Mutations in an antibody Fv designed against a DNA-binding response regulator

The target is a DNA-binding response regulator from Actinomycetota, or possibly one domain of it: MTRVVAFVPDLMDRSRLMGTPGLELADRLEDLQAAATGAQLVLIDLSRPGALEVVPSLAPTPVIGFASHVDRDLLAAARRAGCARAVPRSTVLARRDGLERLLDDQSEDGPA

The starting Fv, numbered sequentially along each chain: VH: QVQLVQSGAEVKKPGASVKVSCKASGYISDSPFLHWVRQAPGQGLEWIGEFIRKYNLKNYNEKFKSKATMTVDTSTNTAYMELSSLRSEDTAVYYCASRSSPDEDGLDQYWGQGTLVTVSS VL: DIQMTQSPSSLSASVGDRVTITCSASSSAELRYWYQQKPGKAPKLLIYDASKLQSGVPSRFSGSGSGTDYTFTISSLQPEDIATYYCQQFLGGILTFGQGTKVEIK

A model of the two together, with the target as the first chain:
């Protein structure tokens, strides 16, 4: 089973992700690095204060970051911070039953 | 309209440091990706690194991590790159450039005019 | 080890000729830009996102490719196209320029 650790504090997004097999939700950013140890994937809401800055510390665990689709600079910066993917929120929610498959498709990442 | 204006040419001895400035002369819209690039005489372009001001994110080419230090003064909209422990092979034109992420309307990019740094005994 | 190769290193062609330059990487790359640089000037962006033409750039310039192999084309070389051309890709976590291609008129 693919173990995914996710920092998704928005209650609506959190509700849509609950019940996903292998998904563990971290409540705080400061807990994420330890929780990510041994995880196969980290999912992170980049829109939250401090989220982008944590990304480098999560290596070598693959990270998928997400934000609003209009936040193109944030999504591009996430790629520079070490995210394997940086995608719109809707992409994550559409693919919640196969989050690890997002690692194979980079068509939605914006260049910078 | 944004223009990037760089500081003037410098002549330095080996072992010295130099600090090149890059000032925006118009509005810089949200969170530009600022890049530093060098070009030695007769050679190709080398990417030194980028500074993304909004997120205080700096990425360096590994070759330049111990050589270059990028900073930004947000109050004056001026970027700086300091090169330390200069050697003759650091002689080059140093460019700053600003680039936006593409959107449905396109991509913005601006380049400074370049700053020649000459390192000689 | 991630490697990127731009070829040829130089070429000489007649006005009106089709010119093709390639940029290849050892693994899939992103952020496929093509630049033109004339002597003494800063580089100028021509193509972004592999195939999209920057505003104000003549339509004789084009880009194509995917994965590891990208091609830049001048469909009908003009005298003002004498320059050195560079690809730039996001590869291995950083941005990398190709070695450059000097284009001359014979």
């Amino acid at each position: 089973m693919t173990r995914v650790v996710a920092f998704v504090p928005d209650l609506m997004d959190r509700s849509r992700l609950m019940g996903t097999p292998g998904l563990e939700l971290a409540d705080r950013l400061e807990d994420l690095q330890a929780a990510a140890t041994g995880a196969q994937l980290v999912l992170i809401d980049l829109s939250r204060p401090g989220a982008l800055e944590v990304v480098p510390s999560l290596a070598p665990t693959p990270v998928i970051g997400f934000a609003s689709h209009v936040d193109r600079d944030l999504l591009a910066a996430a790629r520079r911070a070490g995210c394997a993917r940086a995608v719109p929120r809707s992409t994550v929610l559409a693919r919640r039953d196969g989050l690890e498959r997002l690692l194979d498709d980079q068509s939605e990442d914006g260049p910078a | 309209q944004v223009q990037l204006v760089q500081s003037g040419a410098e002549v330095k001895k080996p072992g010295a440091s130099v600090k090149v400035s890059c000032k925006a002369s118009g509005y810089i819209s949200d969170s530009p990706f600022l890049h530093w690039v060098r070009q030695a005489p007769g050679q190709g372009l080398e990417w030194i690194g980028e500074f993304i001001r909004k997120y205080n994110l700096k990425n360096y080419n590994e070759k330049f991590k111990s050589k270059a230090t990028m900073t930004v003064d947000t109050s004056t909209n001026t970027a700086y790159m300091e090169l330390s422990s200069l050697r003759s092979e650091d002689t080059a034109v140093y460019y700053c450039a600003s680039r936006s992420s593409p959107d449905e309307d396109g991509l913005d990019q601006y380049w400074g005019q370049g700053t020649l740094v000459t390192v000689s005994s | 080890d991630i490697q990127m190769t731009q070829s040829p290193s130089s070429l000489s062609a007649s006005v009106g000729d089709r010119v093709t330059i390639t940029c290849s990487a050892s693994s899939s790359a992103e952020l496929r830009y093509w630049y033109q640089q004339k002597p003494g000037k800063a580089p100028k962006l021509l193509i972004y996102d592999a195939s999209k033409l920057q505003s104000g750039v003549p339509s004789r310039f084009s880009g194509s490719g995917s994965g590891t192999d990208y091609t830049f084309t001048i469909s009908s070389l003009q005298p003002e196209d004498i320059a050195t051309y560079y690809c730039q890709q996001f590869l291995g976590g950083i941005l990398t320029f190709g070695q450059g291609t000097k284009v001359e008129i014979k």

All structures and binding effects here are computed rather than measured, and they may be mistaken.

Variant 1. Against the starting design, heavy-chain Phe33Ile with light-chain Glu30Gly and Phe90His likely ties on binding. Heavy-chain Phe33 lies against target Asp73, Ala76 and Ala77, whereas the isoleucine meets target Arg80. The light-chain mutations remove a salt bridge and a packing contact with target Arg79. The Fv also shifts, and heavy-chain Asn56 gains a hydrogen bond to target Glu53, which may help offset the losses. The starting design remains the running best.

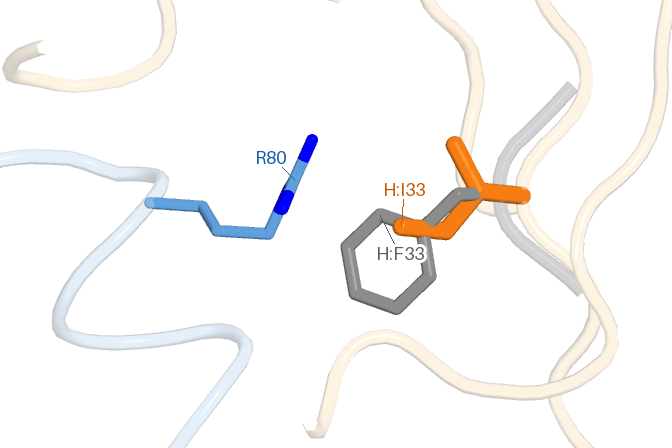
Heavy-chain Phe33Ile beside target Arg80, with the old binder laid onto the new pose, the old side chain in gray, the new one in orange and the target in blue. Throughout, dashed lines are the polar contacts of just the one model drawn; only those that persist from model to model count as bonds in the text.

Variant 2. With heavy-chain Ser101His and Pro102Leu and light-chain Leu31Glu and Leu95Phe, the predicted hold on the target tightens. The histidine keeps the serine's hydrogen bond to target Asp73, adds another through its backbone, and reaches Pro111 and Ala112 in the target's tail. Heavy-chain Leu102 makes a backbone hydrogen bond to target Arg72, perhaps because removing proline frees the loop. Light-chain Glu31 rests against target Ala112, and light-chain Phe95 grazes target Arg80. The contacts point to the heavy-chain pair, though no mutation is tested alone. All four are carried forward.

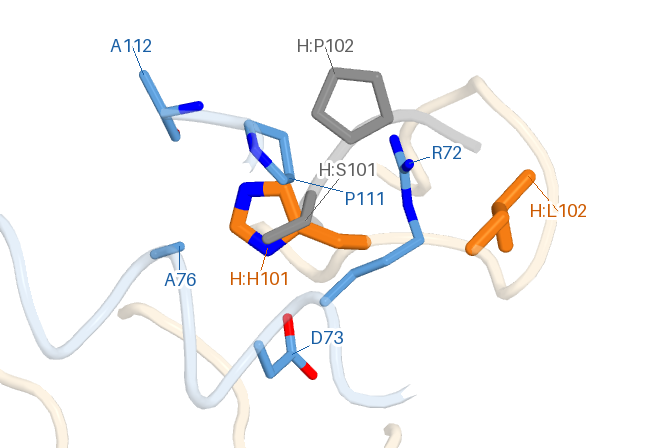
Heavy-chain Ser101His and Pro102Leu with target Arg72, Asp73, Ala76, Pro111 and Ala112.

Variant 3. Per the model, heavy-chain Phe33Met with Gly106Ile probably lowers affinity sharply. In the running best, the phenylalanine covers Asp73, Ala76, Ala77 and Arg80 along one face of a target helix, while the glycine only brushes target Arg72. The variant cannot be placed reliably, so its contacts are unknown. Flexible methionine may cover the helix less well, or isoleucine may strain the loop.

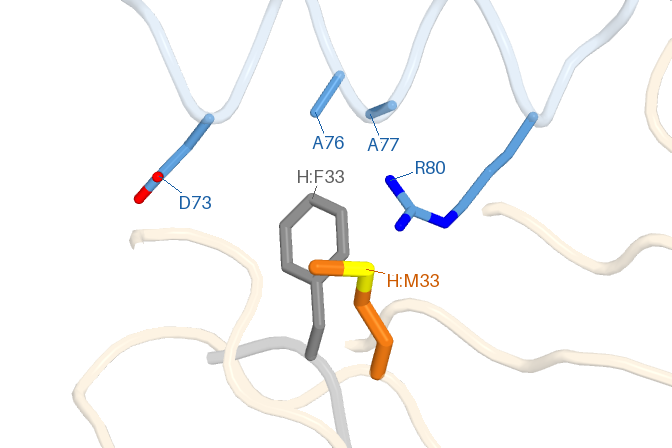
Heavy-chain Phe33Met with target Asp73, Ala76, Ala77 and Arg80.

Variant 4. Against the running best, heavy-chain Ser100Arg with light-chain Glu30Gln likely ties on binding. The arginine finds no steady partner. The glutamine exchanges a salt bridge with target Arg79 for a hydrogen bond to the backbone of target Ala84, while light-chain Glu31 now pairs with target Arg79 and Arg80. One acid seems able to stand in for its neighbor. Neither mutation is kept.

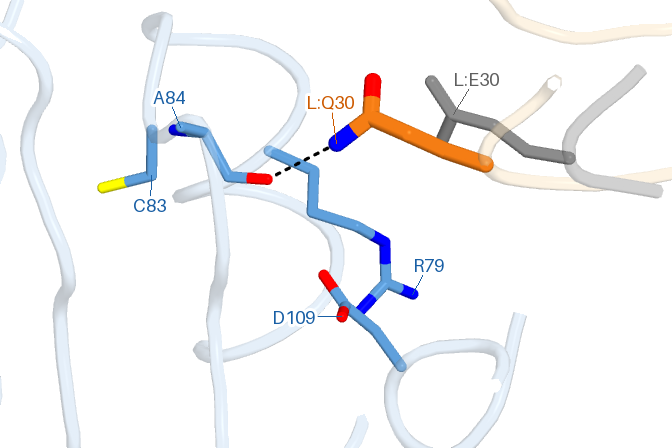
Light-chain Glu30Gln with target Arg79, Cys83, Ala84 and Asp109.

Variant 5. With heavy-chain Phe33Leu and Asn59Glu, the modelled hold loosens greatly. The asparagine lies at the edge of target Arg80, where an acid might seem welcome, yet no dependable binding geometry emerges. Loss of the aromatic ring from the target helix is a plausible cause, as in variant 3, although the glutamate could also contribute.

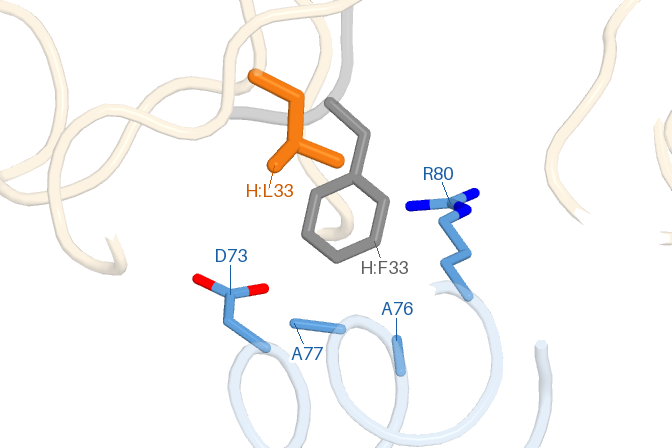
Heavy-chain Phe33Leu with target Asp73, Ala76, Ala77 and Arg80.

Variant 6. Per the model, heavy-chain Asp105Glu with light-chain Phe90Met probably leaves affinity about the same. The longer acid loses the salt bridge to target Arg72. Methionine stays against target Arg80, as the ring does, but gives up target Ala112. Neither lost contact appears essential, and the running best stands.

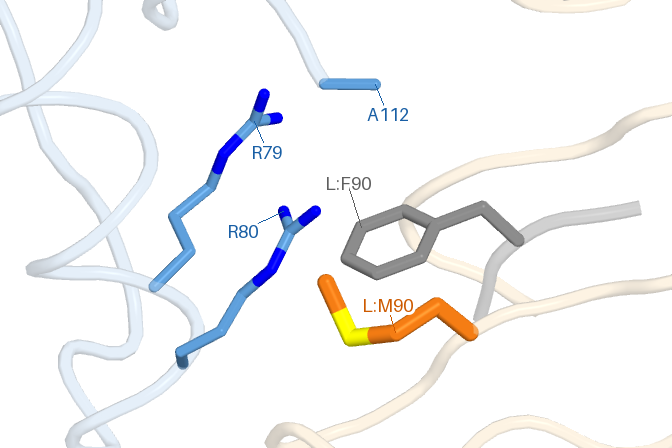
Light-chain Phe90Met with target Arg79, Arg80 and Ala112.

Variant 7. Against the running best, light-chain Glu31Leu with Gly93Leu likely wins on binding. The restored Leu31 touches target Ala112, as the glutamate does. Leu93 lies against target Arg80, where glycine has no side chain to offer, and light-chain Tyr33 regains a hydrogen bond to the backbone of target Ala112. Added nonpolar cover for the arginine's long side chain may explain the gain. Both mutations are carried forward.

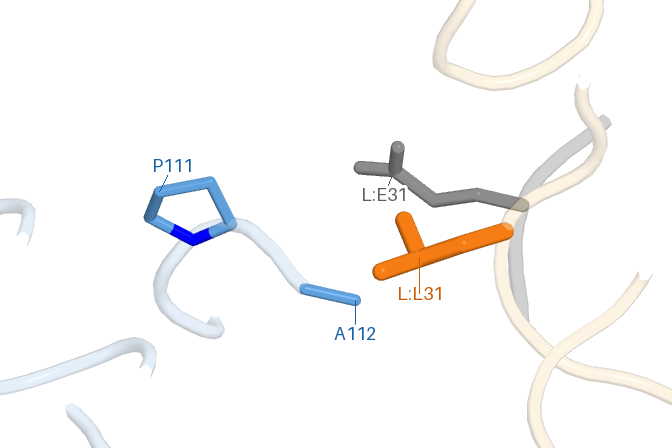
Light-chain Glu31Leu with target Pro111 and Ala112.

Variant 8. With light-chain Tyr33Phe, Phe90Glu and Leu93Gln, the hold is predicted to loosen. Removing the tyrosine hydroxyl removes its bond to target Ala112. The glutamate forms a salt bridge with target Arg80 and the glutamine bonds to that residue's backbone, but heavy-chain Leu102 and Asp105 lose their polar links to target Arg72. The new polar contacts apparently fail to repay these losses and the cost of shedding water.

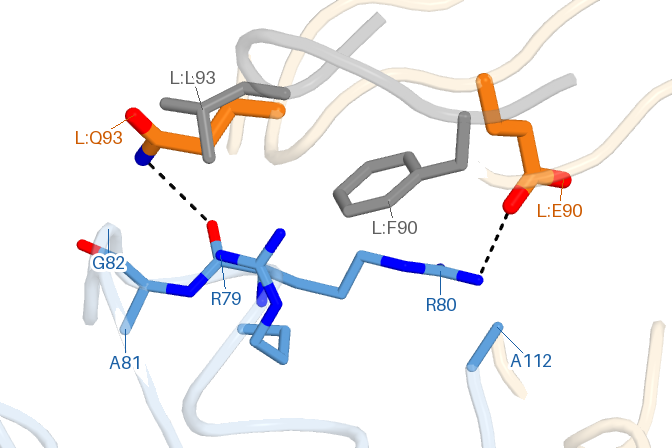
Light-chain Leu93Gln and Phe90Glu with target Arg79, Arg80, Gly82 and Ala112.

Variant 9. Per the model, heavy-chain Phe33Tyr with light-chain Phe90Ile probably lowers affinity a great deal. The original rings flank target Arg80, and without them no convincing complex forms. Since light-chain position 90 accepts methionine in variant 6, suspicion falls more on the tyrosine, whose hydroxyl may lack room or a partner on the target helix.

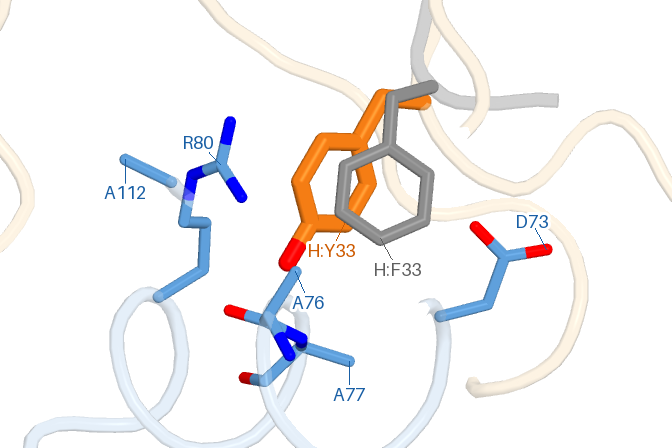
Heavy-chain Phe33Tyr, laid onto the earlier design's pose, with target Asp73, Ala76, Ala77 and Arg80.

Variant 10. Against the running best, heavy-chain Ser29Gly with light-chain Tyr33Arg, Leu93Ile and Phe95Val likely loses heavily on binding. The glycine gives up only a glancing contact with target Asp73. The arginine preserves the bond to target Ala112, and the isoleucine stays on target Arg80, adding a backbone hydrogen bond. Valine, however, scarcely reaches that residue, and heavy-chain His101 loses a hydrogen bond to target Asp73. Thinner packing and extra positive charge facing an arginine-rich surface may both contribute.

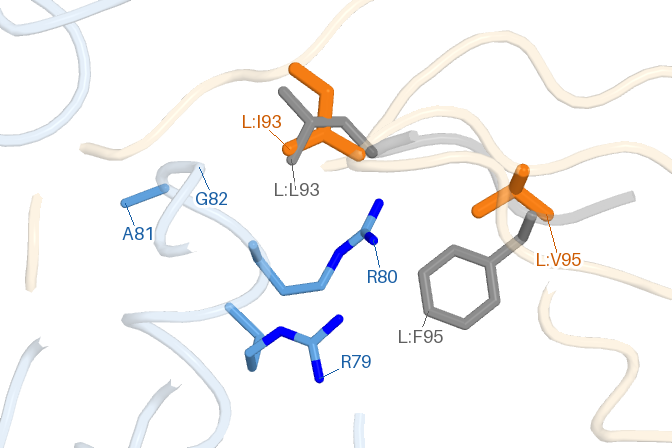
Light-chain Leu93Ile and Phe95Val with target Arg79, Arg80, Ala81 and Gly82.

Variant 11. With heavy-chain Ser29Ala and Leu57Val and light-chain Leu31Ala, the computed hold loosens greatly. In the running best, the serine skims target Asp73, heavy-chain Leu57 covers target Ala77 and Ala81, and light-chain Leu31 meets target Ala112. The variant's placement is uncertain, but shortening both leucines plausibly leaves these small alanines out of reach.

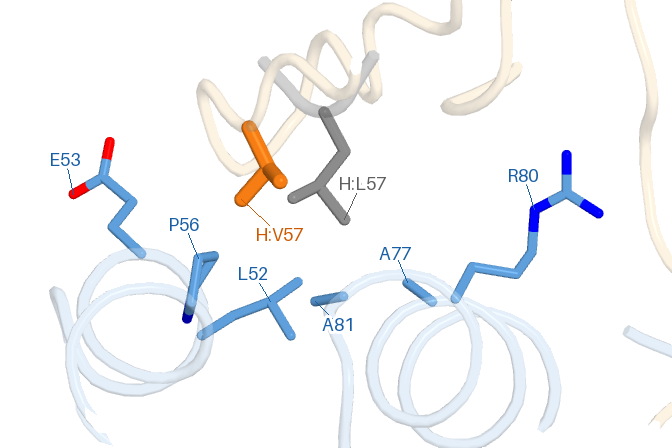
Heavy-chain Leu57Val with target Leu52, Ala77, Arg80 and Ala81.

Variant 12. Per the model, heavy-chain Asp103Pro and Asp105Gly with light-chain Glu30Gln and Leu31Glu probably boost affinity. Light-chain Glu31 forms salt bridges with target Arg79 and Arg80, while the glutamine bonds to the backbone of target Cys83 and Ala84. The proline and glycine only graze target Arg72, and the salt bridge there is lost. The same light-chain pair occurs in variant 4, a tie, so the gain may also depend on a reshaped heavy-chain loop or on the different background. All four are carried forward.

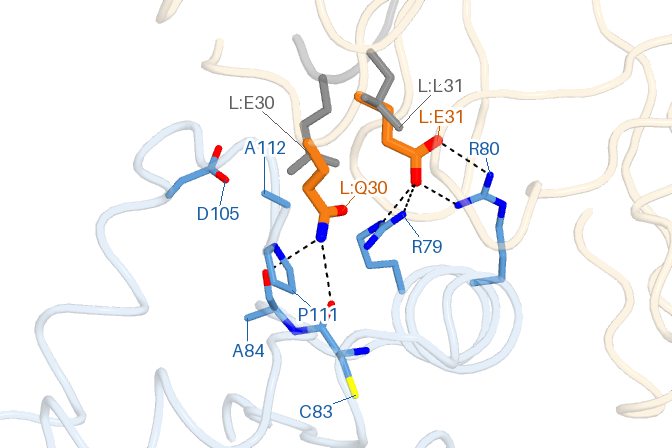
Light-chain Glu30Gln and Leu31Glu with target Arg79, Arg80, Cys83, Ala84 and Ala112.

Variant 13. Against the running best, heavy-chain Phe33Ile and Gly105Asp with light-chain Ser28Asn and Phe90Lys likely lose on binding by a wide margin. The glycine and serine make little or no contact, but both rings press on the target helix, and the variant has no trustworthy pose. The same isoleucine appears in variant 1, a tie with a shifted pose, so its cost may depend on context. Here the lysine could also be repelled by target Arg79 and Arg80.

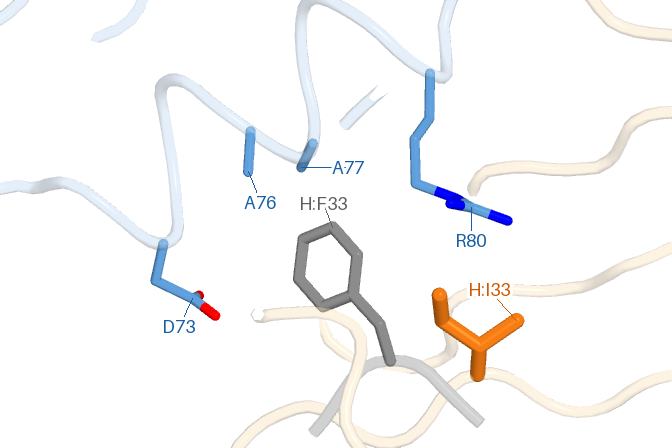
Heavy-chain Phe33Ile with target Asp73, Ala76, Ala77 and Arg80.

Variant 14. With heavy-chain Tyr55Phe, Leu57Asn and Leu102Phe and light-chain Phe90Leu, the expected hold loosens sharply. Heavy-chain Tyr55 and Leu57 together cover a nonpolar patch of target Leu52, Leu74, Ala77 and Ala81, while the other two positions engage target Arg72, Arg79 and Arg80. Polar asparagine seems ill suited to that patch, but with four mutations and no reliable structure the cause stays open.

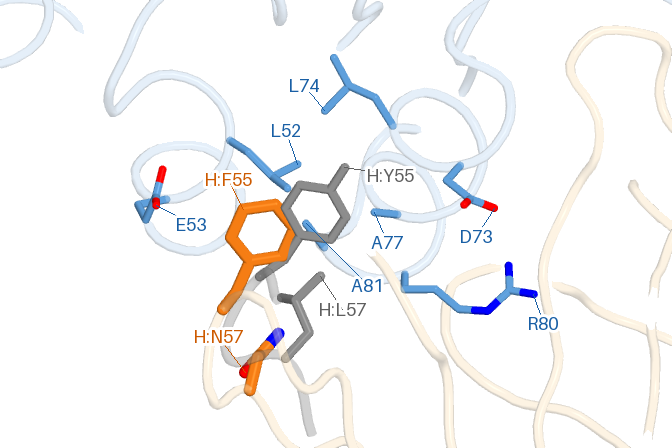
Heavy-chain Tyr55Phe and Leu57Asn, laid onto the earlier design's pose, with target Leu52, Leu74, Ala77 and Ala81.

Variant 15. Per the model, heavy-chain Leu34Ile, Arg99Glu and Leu107Ile probably boost affinity. Heavy-chain Arg99 holds a positive charge close to target Arg80, and glutamate replaces that repulsion with a salt bridge. This reversal is the likeliest cause, since the other two positions make no steady target contact, although they could act indirectly. Heavy-chain Ile52 gains contact with target Ala77, while heavy-chain His101 loses a hydrogen bond to target Asp73. All three mutations are carried forward.

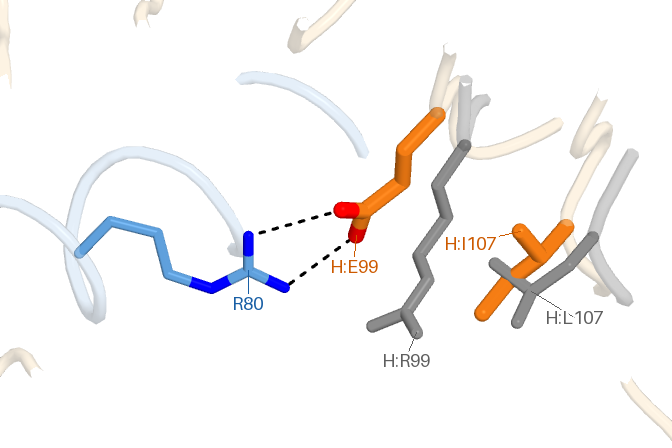
Heavy-chain Arg99Glu and Leu107Ile with target Arg80.

Variant 16. Against the running best, heavy-chain Phe33Tyr with light-chain Phe95Gln likely loses heavily on binding. Both phenylalanines lie against target Arg80, and the variant settles into no clear position. The result echoes variant 9, which shares the tyrosine, and variant 10, which also removes the light-chain ring, so either mutation could be responsible.

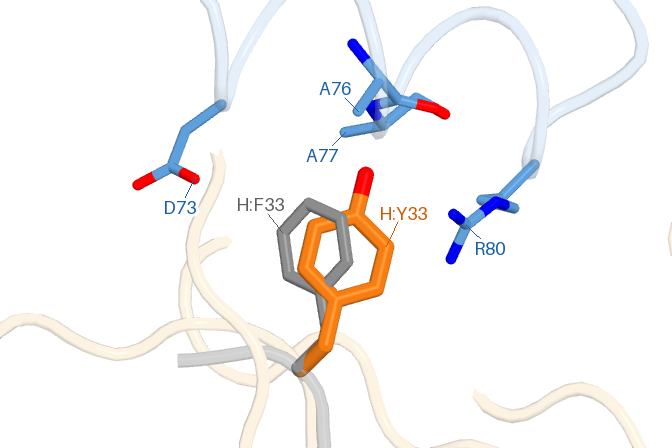
Heavy-chain Phe33Tyr, laid onto the earlier design's pose, with target Asp73, Ala76, Ala77 and Arg80.

Variant 17. With heavy-chain Ser31Asp and Asp108Glu, the predicted hold is essentially unchanged. Neither position makes lasting contact with the target before or after mutation, which suggests that added negative charge does little without a partner. Neither mutation is kept.

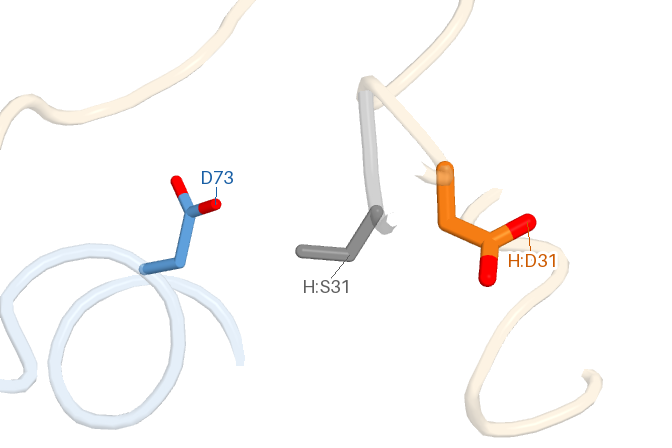
Heavy-chain Ser31Asp with target Asp73.

The best design overall is variant 15, which has a confidently modelled interface and is predicted to bind far better than the starting Fv: VH: QVQLVQSGAEVKKPGASVKVSCKASGYISDSPFIHWVRQAPGQGLEWIGEFIRKYNLKNYNEKFKSKATMTVDTSTNTAYMELSSLRSEDTAVYYCASESHLPEGGIDQYWGQGTLVTVSS VL: DIQMTQSPSSLSASVGDRVTITCSASSSAQERYWYQQKPGKAPKLLIYDASKLQSGVPSRFSGSGSGTDYTFTISSLQPEDIATYYCQQFLGLIFTFGQGTKVEIK

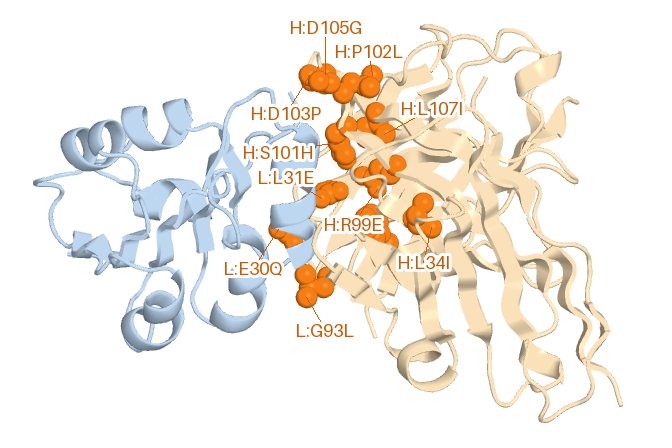
The whole final complex, with the target in pale blue, the binder in pale orange and the side chains that differ from the start as orange spheres.

The predictions favor a binder that surrounds target Arg80 with both acids and nonpolar side chains. Heavy-chain Glu50 and Glu99 and light-chain Glu31 supply the salt bridges, the last also reaching target Arg79. Heavy-chain Phe33, Ile52 and Leu57 and light-chain Phe90 and Phe95 supply the packing.

Along the rest of that helix, they favor phenylalanine at heavy-chain position 33 over target Ala76 and Ala77, and bulky side chains such as heavy-chain Tyr55 and Leu57 over the neighboring leucines and alanines. Hydrogen bonds secure the edges: heavy-chain His101 and Leu102 engage target Asp73 and Arg72 through their backbones, and light-chain Gln30 meets the backbone of target Cys83.

The predictions disfavor positive charge near target Arg80, and they generally disfavor smaller or more polar replacements for the packing residues. Every variant that replaces heavy-chain Phe33 fares far worse, except one in which the Fv shifts. A salt bridge to target Arg72 appears dispensable. Because the mutations all come in groups, each preference for a single position remains an inference.